# Side-chain swaps in a minibinder against a GntR family regulator

A loop valine, with two arginines on one side and two prolines on the other, is the most distinctive residue of this site on a DNA-binding GntR family transcriptional regulator from Actinomycetes. The helices beside it offer both nonpolar and charged side chains.

Target sequence: MDALVHELRESILDGRLPGGTSLPESEVAGRYEVARPTARAAIERLVSQGLLTRGTHKTARVPVFDAADVADLYLTRAVLESQVMRELARRRRVPPDALAAQEEIRAAGTDWTTAIVEPDVRFHRALVDALGSPRLSRAHGALMAEMRLCMAQVQAFRLLRAAEIADEHDAILAAVAAGDPDRAEAALDHHLDRARHELVGHLS

Starting minibinder: SEEALRLYEAGRAAWRAGDRERLVDLYRQSRELRERSGSPAARAVSLMDVDVDELSDGEEGDNQLARILVTFRAAAKL

This is the structural model for those sequences.
Amino acid sequence: MDALVHELRESILDGRLPGGTSLPESEVAGRYEVARPTARAAIERLVSQGLLTRGTHKTARVPVFDAADVADLYLTRAVLESQVMRELARRRRVPPDALAAQEEIRAAGTDWTTAIVEPDVRFHRALVDALGSPRLSRAHGALMAEMRLCMAQVQAFRLLRAAEIADEHDAILAAVAAGDPDRAEAALDHHLDRARHELVGHLS
Amino acid sequence: SEEALRLYEAGRAAWRAGDRERLVDLYRQSRELRERSGSPAARAVSLMDVDVDELSDGEEGDNQLARILVTFRAAAKL
């Protein structure tokens, strides 16, 4: 089951299963040569993670994100992440995993590629996880799984330049290293608000 | 400055390689350059400084090294 969930998740995130694709249990079971209860459990796990949606139909589908969905995702991120940034700054806690992810983003330079989506998600996940709250990490992790899919589907890499993202991340890390909670919160809010504005504007 | 940028690039390579001693040595050199400047921007970066004589082991040490690299990069932008 874990291997099936992993393969389906990768197919969703890399666009091999595009937005709106229907995933009937019988087709998944047939295609991946697993028992139907195994396919159902994998689909249910992906629904709980936000990578599939189930409307009034019984059949799960890959979500399609509109401007309202994007705005809601960024609002929710700002609420959770702003307070984390303040607390990390109070502690001057710069997580090494956030810095490693930042290095990957900067190494992408000006190349247009979905390759920046994963390290961008890891950057924000590393910051939140550094607070040491398992419940917050779990909730934020589910939110970021949806955000990852959203960024891939709306082709965020065509709207948000890696160099600009990297500079905004540097501003967050510098504020945290300086122990300045107000500056860290403002840098995060600016970063998320710019991304929201670009993506919502594109979808409108 | 070009010298601060060169030190940062070498420090970044040392950090990726896990070479703590070299990273700390390069950081001290960068700090010396900033101290000679005395500019308001250099003083602002100095507020971010890590006491490299008090580095911890383990997770806290890894956090301190990450702070060092962030400070290093800020200095390179001067």
């Amino acid at each position: 089951m874990d291997a099936l969930v992993h393969e389906l998740r990768e197919s969703i995130l890399d666009g091999r299963l595009p937005g709106g694709t229907s995933l009937p249990e019988s087709e998944v079971a047939g295609r991946y040569e697993v028992a139907r209860p195994t396919a159902r459990a994998a689909i249910e796990r992906l629904v709980s993670q936000g990578l599939l949606t189930r409307g009034t139909h019984k059949t799960a589908r890959v979500p399609v994100f509109d401007a309202a969905d994007v705005a809601d995702l960024y609002l929710t991120r700002a609420v959770l992440e702003s307070q984390v940034m303040r607390e990390l700054a109070r502690r001057r806690r710069v997580p090494p995993d956030a810095l490693a992810a930042q290095e990957e983003i900067r190494a992408a330079g000006t190349d247009w590629t979905t390759a920046i989506v994963e390290p961008d998600v890891r950057f924000h996940r590393a910051l939140v996880d550094a607070l040491g709250s398992p419940r917050l990490s779990r909730a934020h992790g589910a939110l970021m799984a949806e955000m990852r899919l959203c960024m891939a589907q709306v082709q965020a890499f065509r709207l948000l330049r890696a160099a600009e993202i990297a500079d905004e991340h540097d501003a967050i890390l510098a504020a945290v290293a300086a122990g300045d909670p107000d500056r860290a919160e403002a840098a995060l809010d600016h970063h998320l608000d710019r991304a929201r504005h670009e993506l919502v504007g594109h979808l409108s | 400055s070009e010298e601060a940028l060169r030190l940062y690039e070498a420090g970044r390579a040392a950090w990726r390689a896990g070479d703590r001693e070299r990273l700390v040595d390069l950081y001290r050199q960068s700090r010396e350059l900033r101290e000679r400047s005395g500019s308001p921007a250099a003083r602002a970066v100095s507020l971010m400084d890590v006491d490299v004589d008090e580095l911890s082991d383990g997770e806290e040490g890894d956090n301190q090294l990450a702070r060092i690299l962030v400070t290093f990069r800020a200095a390179a932008k001067l």

All structures and binding effects here came from computation rather than experiment. Each mutant was made from the baseline, the best design up to that point, and compared with it. Residues belong to the binder unless marked as the target's.

At the start, binder helix 4 ran from the target's Arg92–Val94 loop past target Leu99 and Leu173 to target Asp170, with helices 1 and 3 adding further contacts.

## Leu47→Glu

The Leu47→Glu mutant was predicted to be a stronger binder than the starting design. This helix 3 position formed a backbone hydrogen bond to target Arg92 both before and after the swap. A negative charge may have suited the arginine-rich loop, although no salt bridge appeared. The mutant became the baseline.

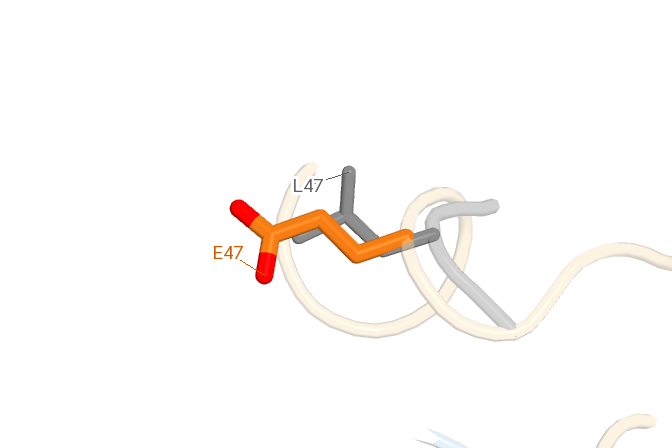
Leu47→Glu, with the old side chain gray and the new one orange; target residues, blue in close-ups, are too distant to appear here. Here and below, any dashes link polar atoms that lie close in one sampled model; the text goes by what most predictions agree on, which may be fewer bonds.

## Ser30→Asp + Ala66→Ser

The computed effect of Ser30→Asp + Ala66→Ser on binding was favorable. Position 30, in helix 2, had no steady target contact in either form. In helix 4, Ala66 had rested against target Val94 and Pro96, whereas serine touched Val94 and hydrogen-bonded to its backbone. Asn63 also gained hydrogen bonds to target Arg93 and the backbone of target Arg92, and Lys77 gained a salt bridge to target Asp167.

A small hydroxyl group can pair with exposed loop backbone, but this mutant could not assign the gain to either swap. Both were carried forward.

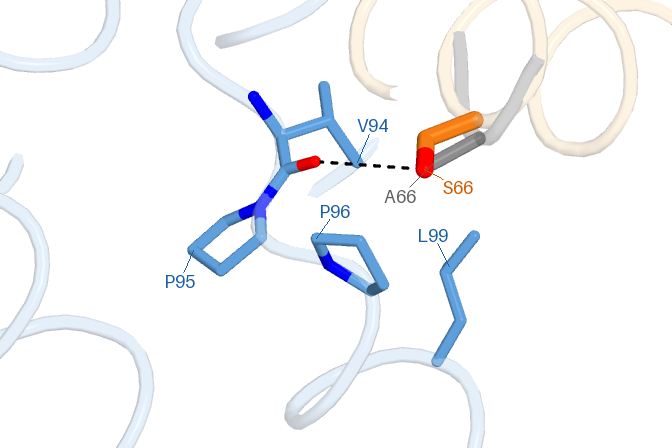
Ala66→Ser beside target Val94, Pro95, Pro96 and Leu99.

## Glu21→Asp + Glu54→Gln

In the Glu21→Asp + Glu54→Gln mutant, predicted recognition of the target was about the same. Neither position 21 in helix 2 nor position 54 in a loop steadily touched the target, before or after. Shortening one acid and neutralizing the other apparently mattered little, and the baseline stayed.

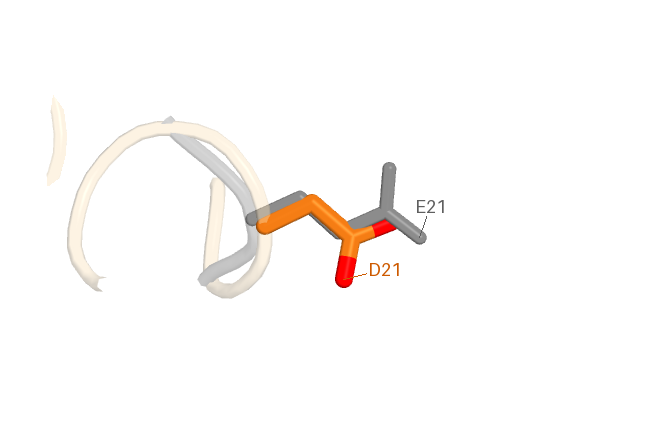
Glu21→Asp, with no target residue close enough to draw.

## Arg31→Gln + Ser66→Ile

The Arg31→Gln + Ser66→Ile mutant was modelled to bind far less tightly than the baseline, and it could not be placed reliably on the target. Arg31, in helix 2, had made no steady contact, while Ser66 had sat against target Val94. A bulky, branched isoleucine plausibly crowded the loop, though a role for Gln31 could not be excluded. Both swaps were dropped.

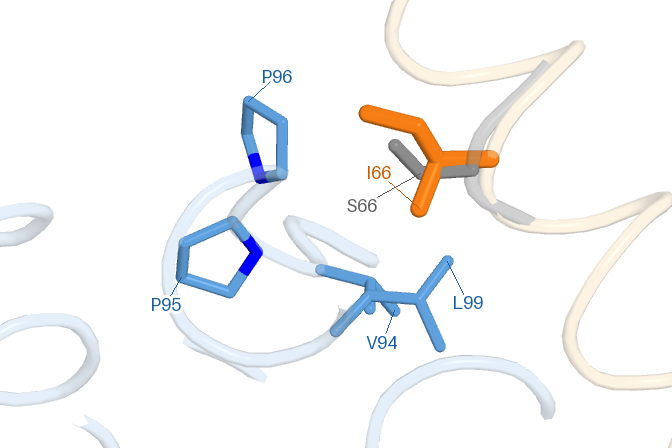
Ser66→Ile with target Val94, Pro95, Pro96 and Leu99.

## Arg73→Asn

The Arg73→Asn mutant differed little from the baseline in predicted binding. Arg73, in helix 4, had lain against target Asp170 and formed a salt bridge with it, but was also near the like-charged target Arg106. Asparagine hydrogen-bonded to that aspartate instead, and Arg12 lost its packing against target Glu103. Relief of repulsion may have offset the lost attraction. Arginine was retained.

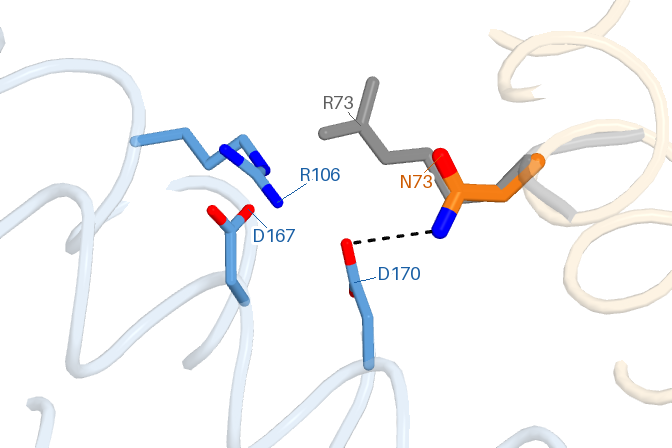
Arg73→Asn near target Arg106, Asp167 and Asp170.

## Ala13→Asp + Asp25→Arg

Ala13→Asp + Asp25→Arg had a favorable effect on computed binding. Neither position, in helices 1 and 2 respectively, held a steady target contact in either form. Elsewhere, Arg12 lost its salt bridge to target Glu103, and Ser66 its hydrogen bond to target Val94. The contacts therefore did not explain the gain. Both swaps entered the baseline.

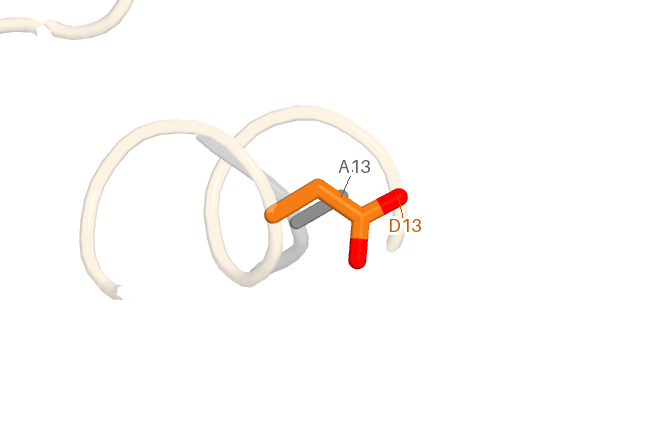
Ala13→Asp, with no target residue within drawing range.

## Glu21→Asp

With Glu21→Asp alone, predicted recognition of the target remained intact but did not improve. The shorter side chain kept its charge and still made no steady contact, in agreement with the earlier double mutant. The swap was not kept.

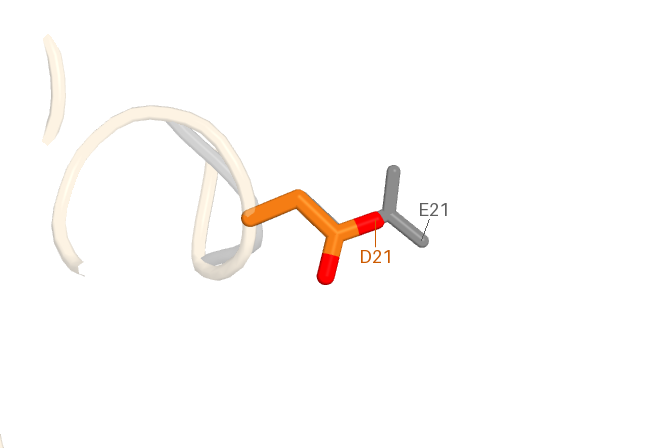
Glu21→Asp, too far from the target for its residues to appear.

## Arg67→Pro

The complex with the Arg67→Pro mutant was predicted to be far weaker than the baseline complex, and no dependable binding arrangement emerged. Arg67 had lain against target Arg92 and Val94, despite sharing the former's charge. Proline lacks both that reach and the backbone NH that a helix needs, so it may have removed packing and distorted helix 4. The baseline stood.

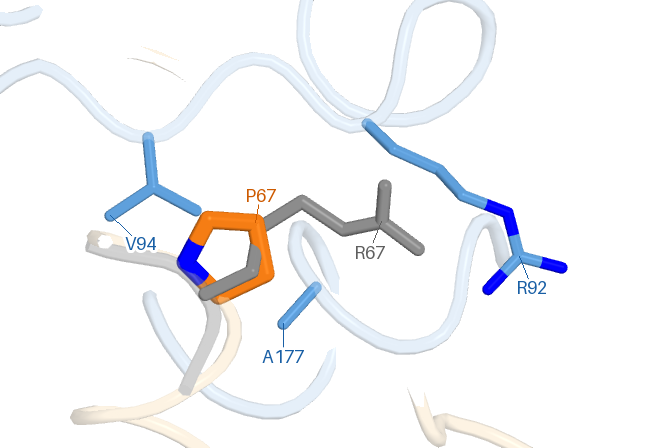
Arg67→Pro laid onto the earlier design's pose, with target Arg92, Val94 and Ala177.

## Arg67→Tyr

The Arg67→Tyr mutant was predicted to be a far weaker binder, and its placement was likewise uncertain. Tyrosine fits in helices and would have removed the repulsion with target Arg92, so helix breaking could not account for both results at this position. Together they suggested that arginine's long, flexible chain fitted the loop in a way that neither ring could. Arg67 was retained.

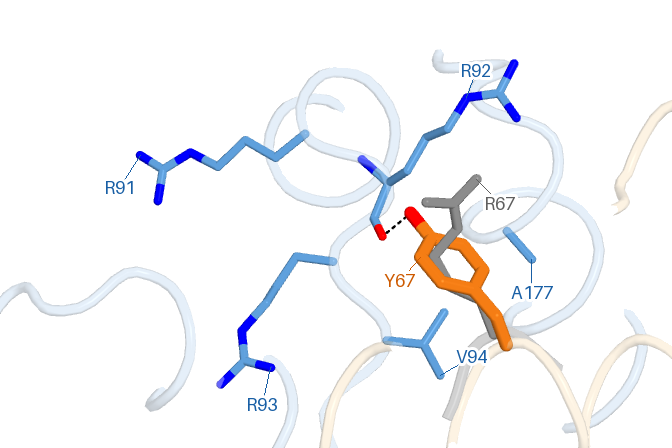
Arg67→Tyr with target Arg91, Arg92, Arg93, Val94 and Ala177.

## Leu69→Tyr + Arg73→Glu

The computed effect of Leu69→Tyr + Arg73→Glu, both in helix 4, was strongly unfavorable. Tyr69 kept leucine's contact with target Leu99 and added packing and a hydrogen bond with target Glu103. That glutamate gained a salbridge-type ion pair with Arg16 but lost a hydrogen bond from Tyr8. Glu73 formed a salt bridge with target Arg106, but now pressed a negative charge against target Asp170, arginine's former partner.

Either the opposed acids or the larger ring may have outweighed the new bonds. Neither swap was kept.

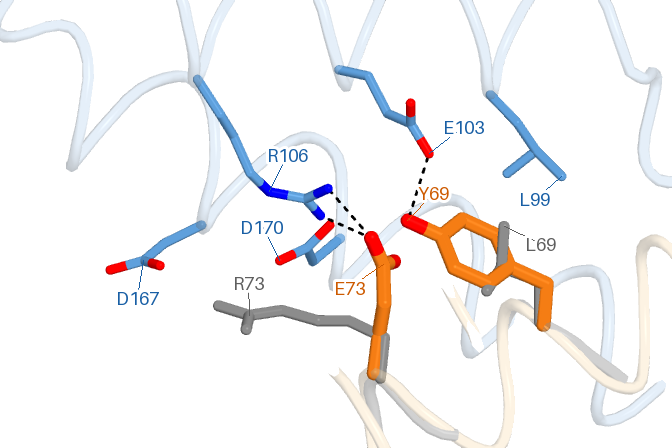
Leu69→Tyr + Arg73→Glu with target Leu99, Glu103, Arg106, Asp167 and Asp170.

## Phe72→Met

In the Phe72→Met mutant, predicted recognition of the target was better. Neither side chain steadily touched the target, so the contacts offered no explanation. Flexible methionine may have helped helix 4 settle against the rest of the binder. The mutant became the baseline.

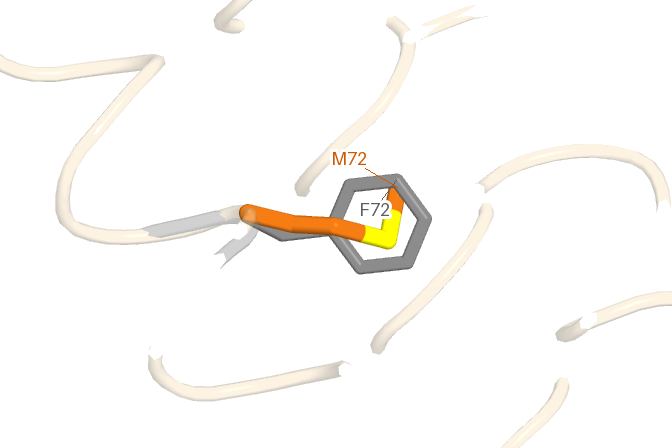
Phe72→Met, with no target residue near enough to show.

## Ser66→Ala

The Ser66→Ala mutant was modelled to bind about as tightly as the baseline. In this baseline, serine again hydrogen-bonded to the backbone of target Val94, whereas alanine simply nestled against target Val94 and Pro96. Glu47 regained a backbone hydrogen bond to target Arg92, Asn63 lost its own bond to that residue, and Val70 lost contact with target Ala177.

Small size thus seemed more important than the hydroxyl, hinting that Asp30 had contributed to the earlier gain. Serine stayed.

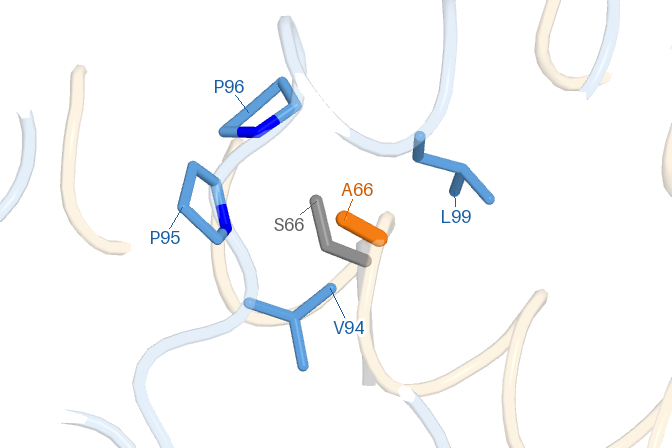
Ser66→Ala beside target Val94, Pro95, Pro96 and Leu99.

## Glu59→Asp + Val70→Ser

The Glu59→Asp + Val70→Ser mutant was predicted to be a far weaker binder, with no trustworthy placement on the target. Both positions lay in helix 4. Glu59 had by now lost its initial salt bridge to target Arg93, while Val70 touched target Leu99, Leu173 and Ala177. Polar serine on this nonpolar patch was the likelier cause, although the swaps were not separated. Both were discarded.

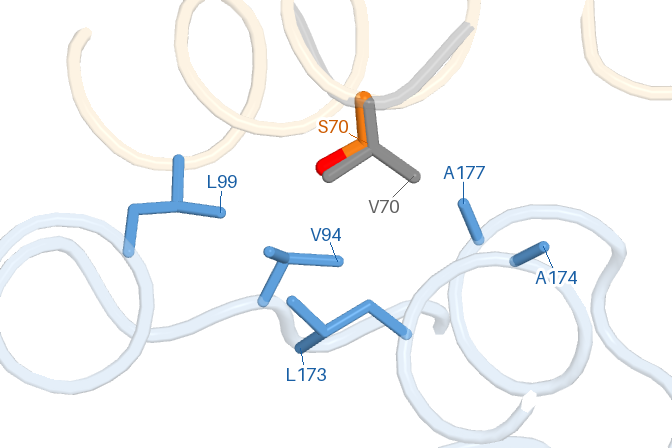
Val70→Ser laid onto the earlier design's pose, with target Val94, Leu99, Leu173, Ala174 and Ala177.

## Arg73→Asn

On this later baseline, Arg73→Asn had essentially no computed effect on binding. A hydrogen bond again replaced the salt bridge to target Asp170, and the position's contact with target Arg106 disappeared. Arg16 gained a salt bridge to target Glu103, while Lys77 leaned on target Asp170 and approached the like-charged target Arg106. These changes apparently balanced, and arginine stayed.

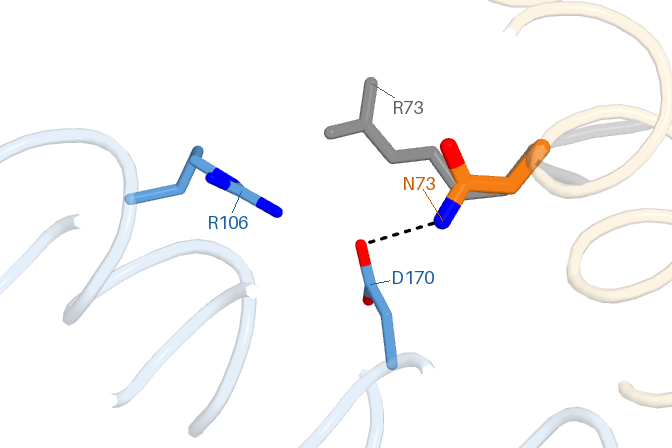
Arg73→Asn near target Arg106 and Asp170.

## Arg16→Met

In the Arg16→Met mutant, predicted recognition of the target was about unchanged. Arg16, in helix 1, had only grazed target Glu103, and methionine made no steady contact. So marginal an interaction probably contributed little. The swap was not adopted.

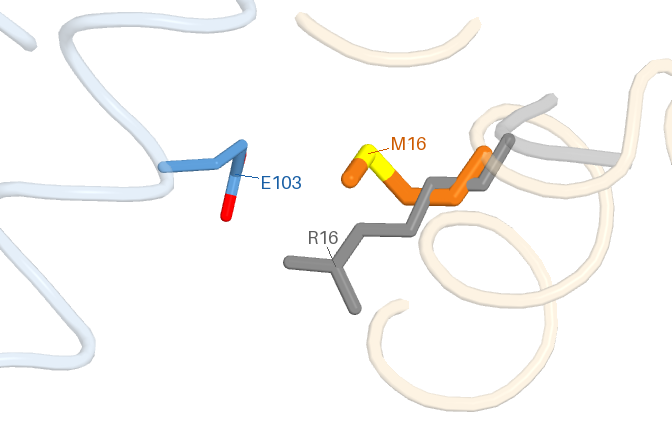
Arg16→Met with target Glu103.

## Glu47→Asp

The complex with the Glu47→Asp mutant was predicted to hold about as tightly as the baseline complex. Both acids merely brushed target Arg92, which fitted the idea that charge mattered more here than length. Glutamate was retained.

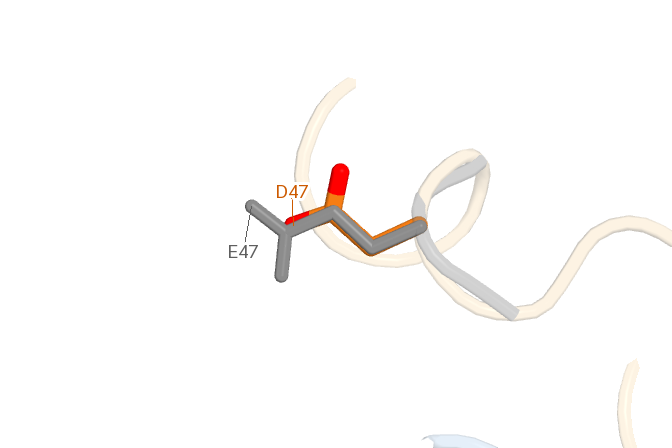
Glu47→Asp, with no target residue close enough to draw.

## The resulting design

The best design carried Ala13→Asp + Asp25→Arg + Ser30→Asp + Leu47→Glu + Ala66→Ser + Phe72→Met. It was predicted to bind far better than the start, with a confidently modelled interface.

Final sequence: SEEALRLYEAGRDAWRAGDRERLVRLYRQDRELRERSGSPAARAVSEMDVDVDELSDGEEGDNQLSRILVTMRAAAKL

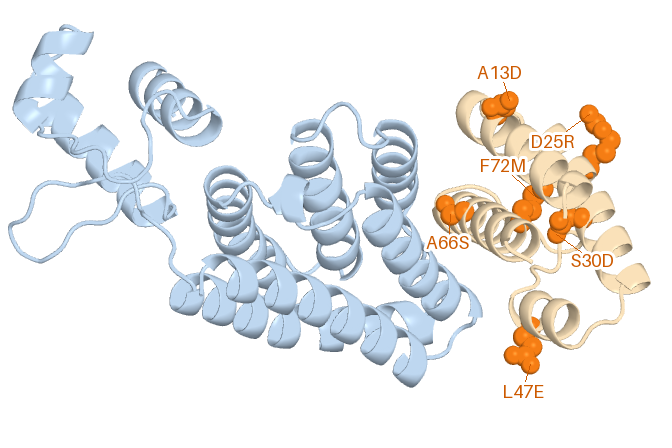
The whole final complex, with the target pale blue, the binder pale orange and side chains that differ from the start as orange spheres.

## What this target wants from a binder

The predictions favored an interface carried by helix 4. Against the target loop, it had Asn63 for backbone hydrogen bonds, a small serine or alanine at 66, and arginine at 67. Leu69 and Val70 covered the nonpolar patch around target Leu99. Position 73 accepted arginine or asparagine opposite target Asp170, and Lys77 paired with target Asp167 and Asp170.

On the flanks, Tyr8 hydrogen-bonded to target Glu103 and Arg106, while Trp15 and Met48 supplied nonpolar packing, though none of these was varied. An acid at 47 and methionine at 72 were favored despite little or no direct contact.

The predictions argued against proline or tyrosine at 67. Less certainly, because the swaps came in pairs, they also argued against bulk at 66, a small polar residue at 70, and tyrosine at 69 combined with an acid at 73.